Side-chain choices in a minibinder against an archaeal GIY-YIG domain-containing protein

Target sequence: MEPQSNCPGIYTLVLYMSRAQEMQIGSLGVLGFEPGYYSYTGSARGPGGLKRVDRHIQVLLGQKKTRRWHIDYLLPHTSLLQAFVTRTTLNLECQIAASIGERLEPIRGFGCTDCRCISHLHYSDDLPGMLEAVGQAHHEHGSDM

Starting minibinder, 63 residues: QKEKLFLEVAKYMLKIQKKYPNKFIFYFEGGETIVIFYDEKKKKLKKKKVSSKEIISYLKKLL

The predicted pose of the binder on its target:
């Protein structure tokens, strides 16, 4: 019987885009992005989600040049405003992303290479609305916030 | 209450990102805010835990 691992977590990055721009997003091709706020939901494999978020910060700062995931192409063109983390053993990444999508516009197909979700990236021009949607999604699926 | 704190932090963070682009990065984990900044001399990220009671005061000092 294998031992239970440390609980992985689900995180959502709230990003700010200061200007409209187009960019190559891996296999999705060239996508256009409006100025405003974006939420990206992913899962963390290390304790507390912190290690995966550290990698995102390294990509954002230009300290890591590897482009493995769709988000790696987007991060260098954004500012990270806030990250939300829910500790859980459950695979809730798609459920949290879907809850956010009930309120916010999806960037369809973004971050969906290994799942059937509509998107892991959502857009709003309304910061209070963005934070409410992300916060409620994490509250509904994680009680430790 | 947490949503109000998140919004206030984000508003300060927008001002900080204008003044110091990508010098400071903030995220919330486990009831605490983690402030991350890049130390140019050491070429590495530095982290500091700041309580929710202190985070707004801390952010104001950066502006």
């Amino acid at each position: 019987m294998e031992p239970q691992s440390n609980c992985p977590g689900i995180y959502t990055l709230v990003l700010y885009m200061s200007r409209a721009q187009e960019m190559q997003i891996g296999s999705l091709g060239v996508l256009g992005f409006e100025p405003g706020y974006y939420s990206y939901t992913g899962s963390a494999r290390g304790p507390g989600g912190l290690k995966r978020v550290d990698r995102h910060i390294q990509v954002l700062l230009g300290q890591k040049k590897t482009r493995r995931w769709h988000i790696d192409y987007l991060l260098p063109h954004t500012s990270l405003l806030q990250a939300f983390v829910t500790r859980t053993t459950l695979n809730l990444e798609c459920q949290i992303a879907a809850s956010i999508g009930e309120r916010l516009e999806p960037i369809r197909g973004f971050g969906c290479t290994d799942c059937r979700c509509i998107s892991h990236l959502h857009y709003s021009d309304d910061l209070p609305g963005m934070l409410e949607a992300v916060g409620q999604a994490h509250h509904e699926h994680g009680s430790d916030m | 209450q947490k949503e109000k704190l998140f919004l206030e932090v984000a508003k300060y963070m927008l001002k900080i990102q204008k003044k110091y682009p990508n010098k400071f990065i903030f995220y919330f984990e486990g009831g605490e805010t983690i402030v991350i900044f890049y130390d140019e001399k050491k070429k590495k990220l530095k982290k500091k835990k700041v309580s929710s009671k202190e985070i707004i005061s801390y952010l104001k000092k950066l502006l």

The site on this GIY-YIG domain-containing protein centres on the target strand around L81, Q82 and A83, which pairs with the binder's first strand. On one side, the binder's first helix covers target Y16, F84, L127, P128 and L131. On the other, its sheet meets target L50, I57 and L61.

All structures and outcomes here are computed predictions, untested by experiment. Each step makes one or more replacements in the baseline, the best binder so far.

What does E3M/M13A/F26M do to the starting design? Predicted affinity is higher, and this becomes the baseline. In the helix, M3 rests against target E132 and G135, where glutamate made only glancing contact, and A13 still meets target L81. In the first strand, M26 reaches target V53 and A83. Removing a negative charge beside E132 may help, but the pose shifts and no single replacement can take the credit.

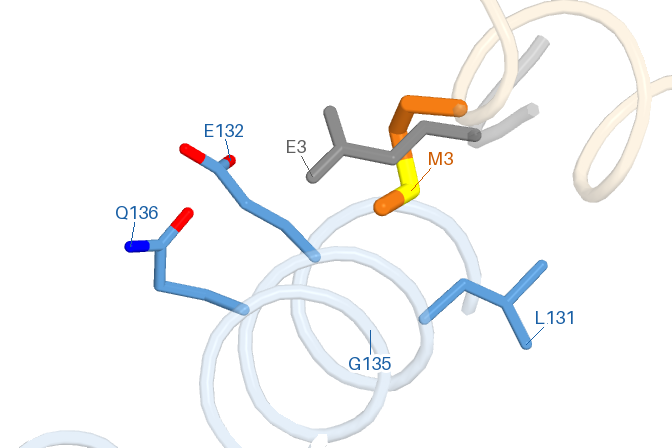
E3M near target L131, E132, G135 and Q136, with the old side chain gray, the new one orange and target residues blue. In every panel, a dashed line is a polar contact in that particular model; the discussion ignores those that don't recur across predictions.

How does L14Y/Y38I fare? Computed binding goes down, so the baseline stays. Helix residue 14 keeps target Y16 but loses L81, while second-strand residue 38 keeps target L61 but loses Q63. The binder also shifts, taking its F24 off target I57, L60 and L61. Each new side chain appears to cover less of its patch.

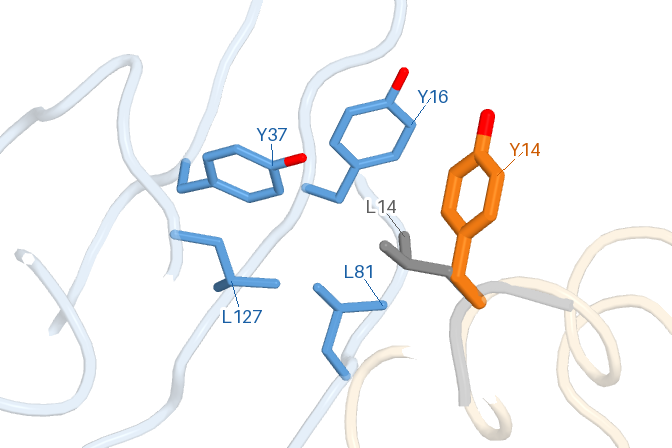
L14Y beside target Y16, Y37, L81 and L127.

What happens with E29I, in the first strand? Computed binding goes up, and I29 is kept. The backbone hydrogen bond to target V85 persists, and the side chain now lies against target H138. Isoleucine's branched, nonpolar shape generally suits a strand, and here it probably adds packing without disturbing the pairing.

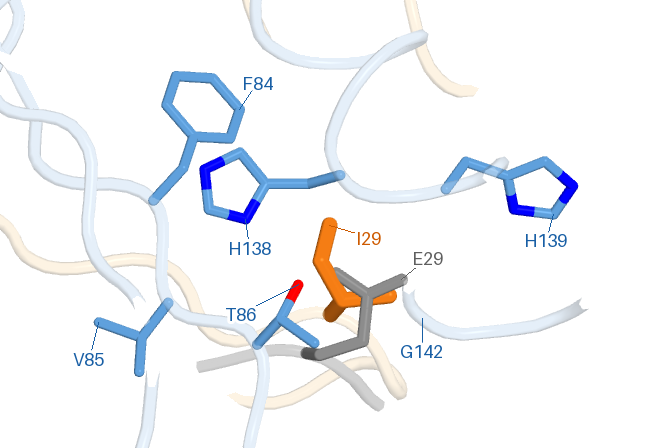
E29I among target F84, V85, T86, H138, H139 and G142.

Where does A10Q/I29F lead? Predicted affinity is much lower, and both replacements are dropped. Helix residue Q10 hydrogen-bonds to target Q82 and contacts L131, which alanine only grazed. F29 lies on target L50, V85 and R87 but gives up the backbone bond to V85. In the shifted pose, binder L7 and L14 lose target L127 and Y16, suggesting that the new contacts come at the expense of a better overall fit.

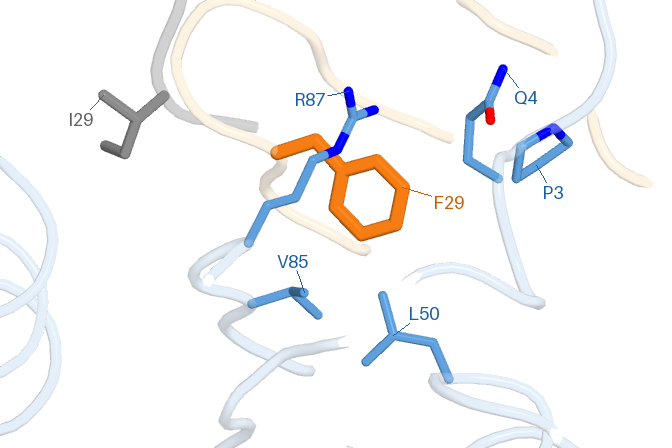
I29F with target P3, Q4, L50, V85 and R87, the old binder superimposed on the new pose.

And A10R/L14E, which puts charges in the helix? Computed binding falls sharply, leaving the baseline in place. R10 reaches further than alanine, hydrogen-bonding to target Q82 and the L81 backbone and touching L127 and L131. E14, however, loses leucine's hold on target Y16 and L81, and the pose moves. A carboxylate is likely a poor match for that nonpolar patch.

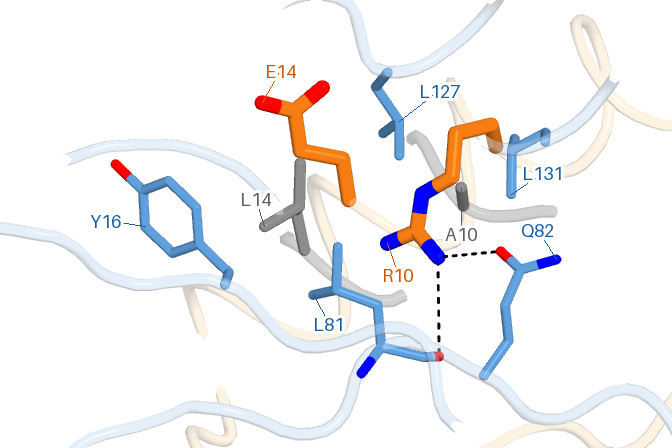
A10R/L14E with target Y16, L81, Q82, L127 and L131.

What comes of F6Q/L45R? Predicted affinity is far lower, and the pair is discarded. Helix residue 6 retains its backbone hydrogen bond to target Q82 and its contact with F84, but loses L131. In the third strand, R45 only brushes target D54 and I57, where leucine sat snugly. Polar side chains seem to thin the hydrophobic packing on both sides of the site.

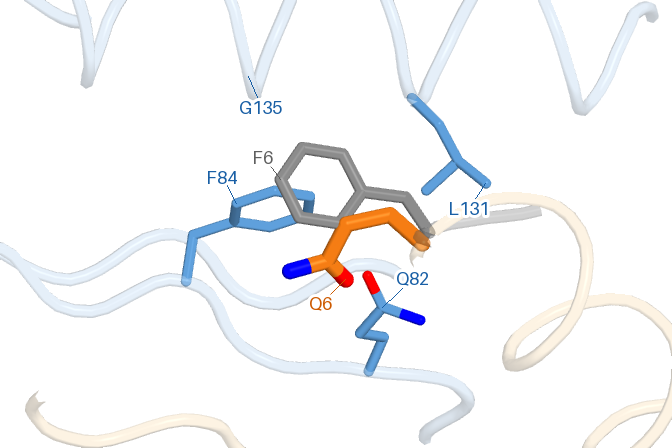
F6Q beside target Q82, F84, L131 and G135.

What if M3E/A13M/M26F restores the starting residues at those positions? Computed binding goes down, so M3, A13 and M26 remain. E3 has no lasting contact where methionine covered target P128, L131 and E132. M13 meets target L81 more fully, and F26 trades packing on target V53, A83 and V85 for a backbone bond to A83 as the pose shifts. This agrees with the first step, again without separating the replacements.

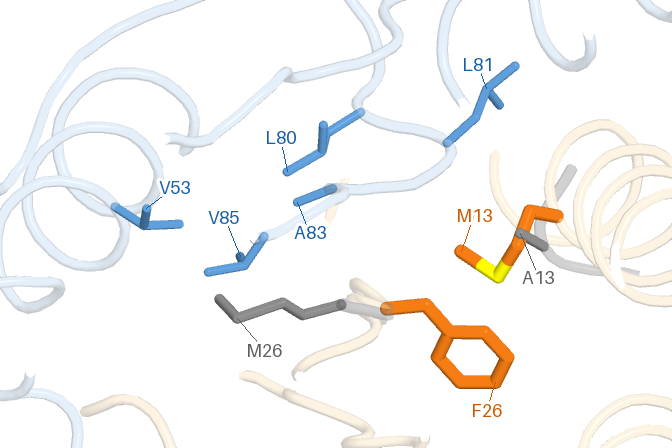
M26F and A13M with target V53, L80, L81, A83 and V85.

How does A13G/M26F compare with the baseline? Its predicted affinity is lower, and it is set aside. Glycine gives up alanine's faint contact with target L81 and may make the helix less stable. F26 again exchanges side-chain packing for a backbone bond to target A83, while binder I25 and Y27 lose their backbone bonds to target A83 and V85, respectively.

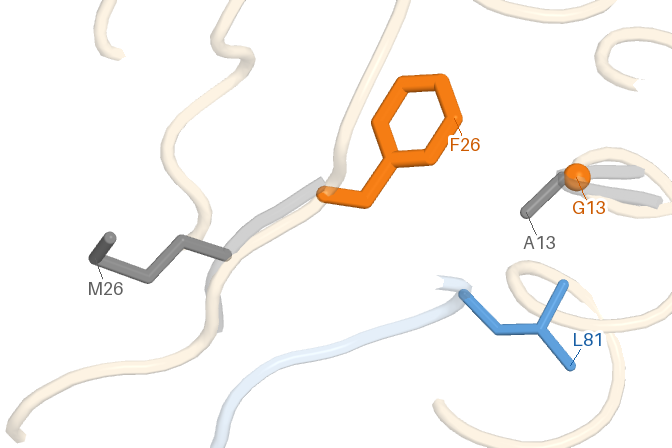
M26F and A13G with target L81, the old binder overlaid on the new pose.

What is the effect of L7Q/F24M? Computed binding drops steeply, and neither is retained. Helix residue L7 spanned target L127, P128 and L131, whereas glutamine keeps only P128. First-strand F24 covered target I57, L60, L61 and L80, whereas methionine merely skims L80. Either loss of nonpolar cover could account for the drop.

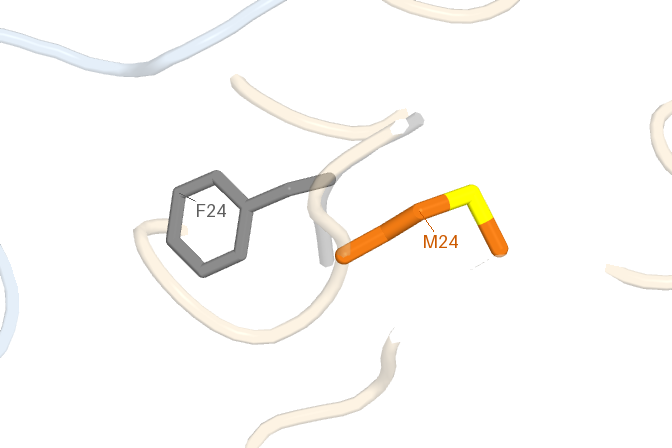
F24M with the old binder overlaid on the new pose and no target residue near enough to draw.

What about Q17W/Y27F? Predicted affinity is much lower, so the baseline holds. In the helix, Q17's hydrogen bond to the target L80 backbone gives way to tryptophan bonding to and leaning on target S79. F27 preserves the strand pairing with target A83 and V85 and adds contact with Q82. These contacts do not explain so large a decline.

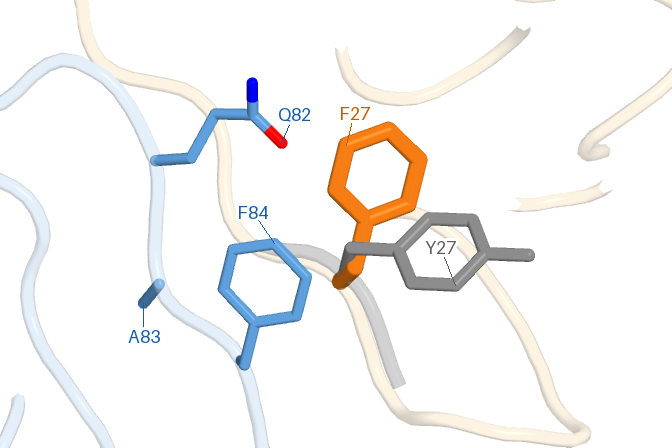
Y27F beside target Q82, A83 and F84.

How does the design respond to I25W/Y27V, both in the first strand? Computed binding goes up, making this the baseline. The old residues made backbone bonds to the target strand. Now W25 lies across target I57, L61 and L80, and V27 sits on A83. The pose shifts, with binder M26 pairing to target A83 and binder F24 leaving target I57, L60 and L61. Tryptophan's broad ring appears to take over much of F24's role, though its effect is not isolated.

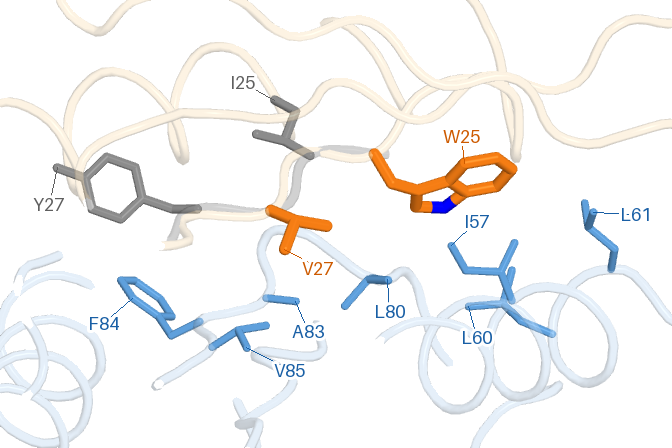
I25W/Y27V with target I57, L60, L61, L80, A83, F84 and V85.

What follows from L14M/Y38V/K49I? Predicted affinity is far lower, and none is carried forward. M14 loses leucine's packing against target Y16 and L81. The short V38 no longer reaches target L61 or Q63, forfeiting tyrosine's hydrogen bond to Q63 as well. Third-strand position 49 has little contact either way, so the other replacements are the likelier causes.

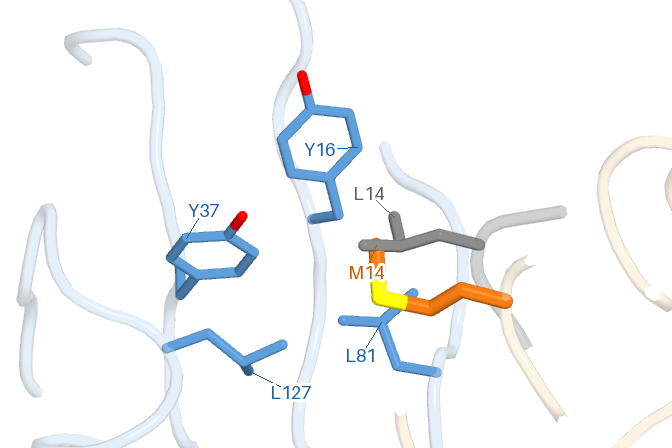
L14M near target Y16, Y37, L81 and L127.

What does F28M do on its own? Computed binding goes down, and F28 stays. Methionine keeps this first-strand position's packing on target Q82 and F84 and its backbone bonds to A83 and V85. Yet binder A10, A13 and L14 lose contacts with target Q82, L81 and Y16, respectively. The ring may help seat the helix against the target.

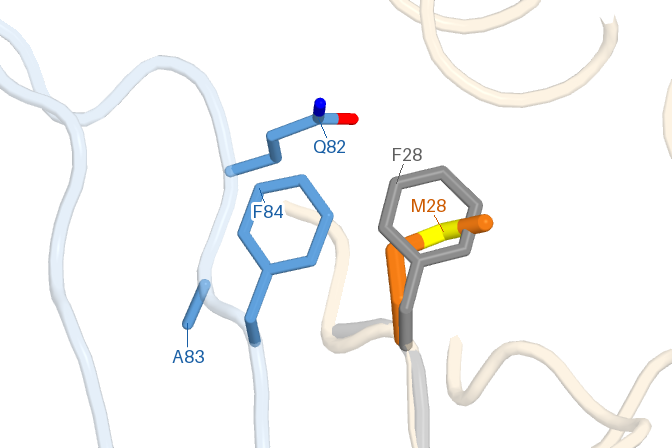
F28M alongside target Q82, A83 and F84.

And Q17Y by itself? Predicted affinity is lower, so glutamine remains. Like tryptophan earlier, tyrosine contacts and hydrogen-bonds to target S79 but lacks the bond to the L80 backbone. Binder A10 also loses its backbone bond to target Q82. A slim, flexible amide seems to fit this spot better than an aromatic ring.

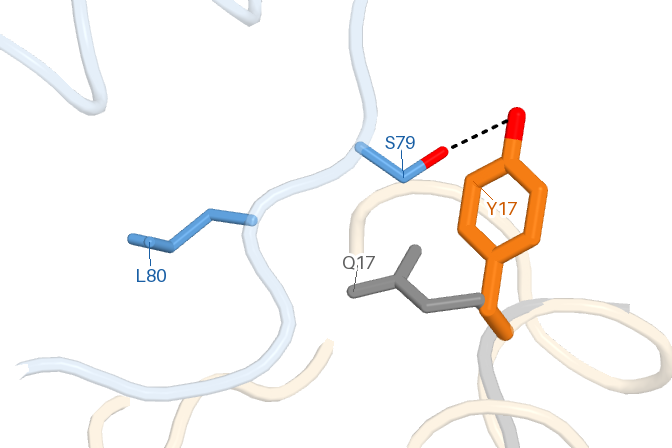
Q17Y next to target S79 and L80.

How does M26F/T33Y turn out? Computed binding goes up, and both join the baseline. Second-strand T33 had no lasting target contact, while Y33 lies against target Q82 and hydrogen-bonds to it. Position 26 keeps its backbone bond to target A83, and binder Q17 gains a hydrogen bond to target S79. Tyrosine's longer reach is a plausible cause, although it is not tested alone.

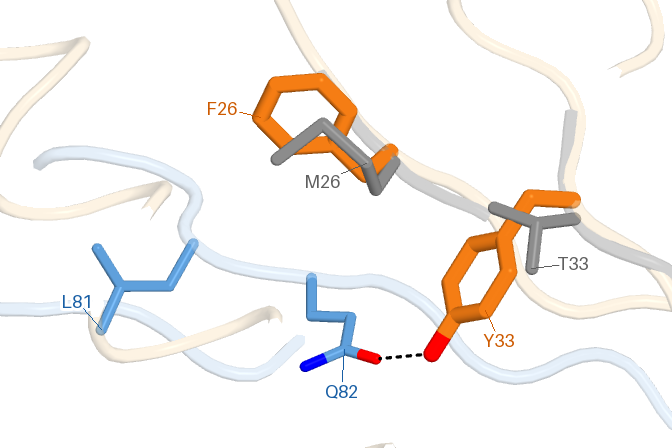
M26F/T33Y with target L81 and Q82.

What does A10L/F28L bring? Predicted affinity is about the same, and the baseline is unchanged. L10 extends alanine's contact with target L127 to Q82, F84 and L131, while L28 preserves phenylalanine's backbone pairing and its packing on target F84 and M145. Binder F6 loses target Q82 and F84 but gains L131, so gains and losses may cancel.

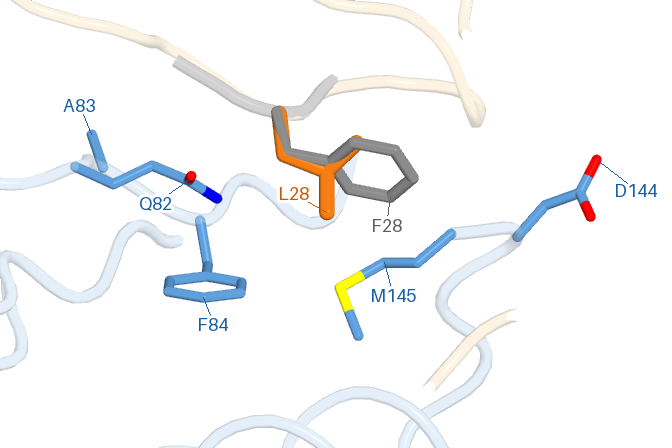
F28L among target Q82, A83, F84, D144 and M145.

Where does F6M/L45E take the design? Computed binding goes down, and the pair is left out. M6 retains phenylalanine's contacts with target Q82, F84 and M145, and E45 still touches target I57, while binder M3 trades target L131 for Q136. The contacts explain little, though losing a ring or placing a negative charge near target I57 and D54 could be costly.

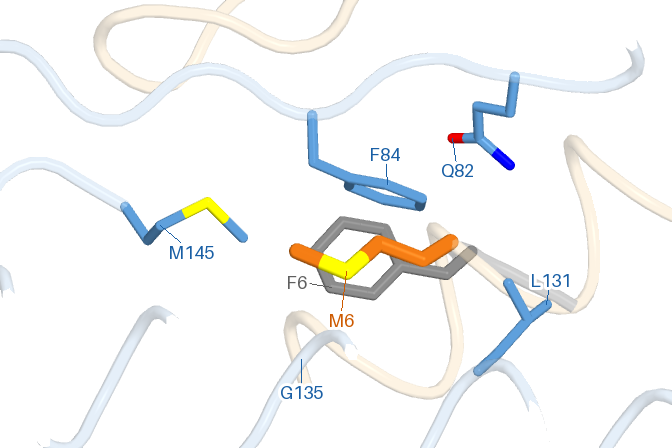
F6M with target Q82, F84, L131, G135 and M145.

What results from F26K/L45M? Predicted affinity is much lower, and the baseline stands. K26 keeps the pairing with target A83 and adds hydrogen bonds to Q82 and the L81 backbone, while M45 stays on target I57. However, binder F6 and V9 lose contacts with target Q82, and binder L7 loses target L127. Lysine may disturb the helix's fit, and its new bonds may not repay the cost of bringing a charge into the interface.

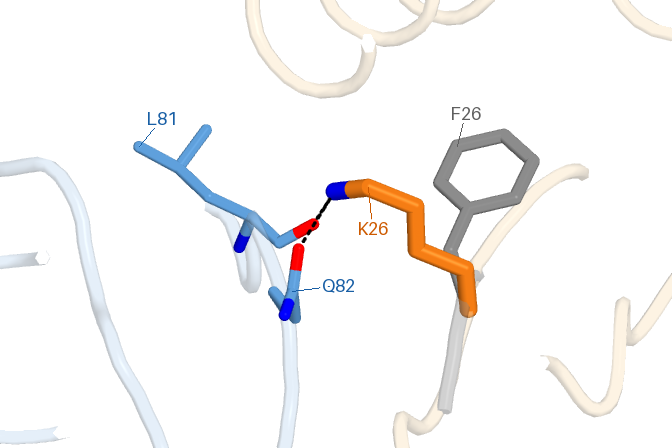
F26K beside target L81 and Q82.

The best design overall is the baseline left by M26F/T33Y. It differs from the start by E3M/M13A/I25W/Y27V/E29I/T33Y, with position 26 back at phenylalanine. Its predicted affinity is far higher than the starting design's, and its interface is modelled with confidence.

Final sequence: QKMKLFLEVAKYALKIQKKYPNKFWFVFIGGEYIVIFYDEKKKKLKKKKVSSKEIISYLKKLL

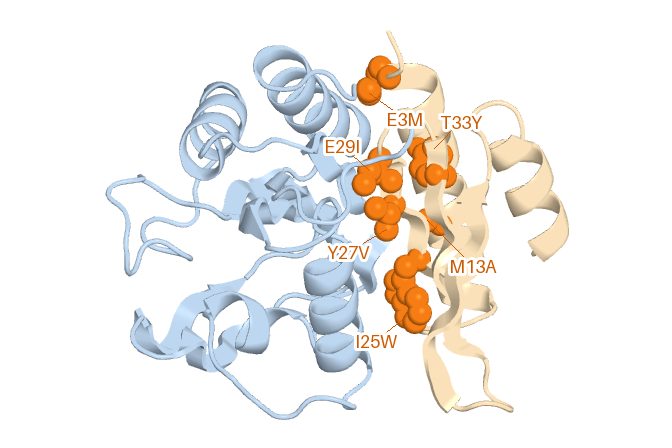
The whole final complex, with the target pale blue, the binder pale orange and side chains that differ from the start as orange spheres.

The predictions favor a binder strand that pairs with target A83 and V85, here through the backbones of F26 and F28, surrounded by nonpolar packing. Along that strand they favor a broad W25 over target I57, L61 and L80 together with a compact V27, and isoleucine over glutamate at 29. At 28, phenylalanine does better than methionine, and leucine is tolerated alongside A10L. Elsewhere in the sheet, the favored design has tyrosines at 33 and 38 reaching target Q82 and Q63, and leucine at 45 on target I57.

In the binder's helix, the predictions favor hydrophobic M3, F6, L7 and L14 against the target surface formed by Y16, L81, F84, L127, P128 and L131. They accept alanine or leucine at 10, with alanine at 13 and glutamine at 17. They argue against aromatic rings at 17 and against polar or charged replacements at 6, 7, 10, 14, 26 and 45, although the evidence for the latter comes from combined replacements. Above all, they discourage adding a hydrogen bond at the price of existing hydrophobic packing or strand pairing.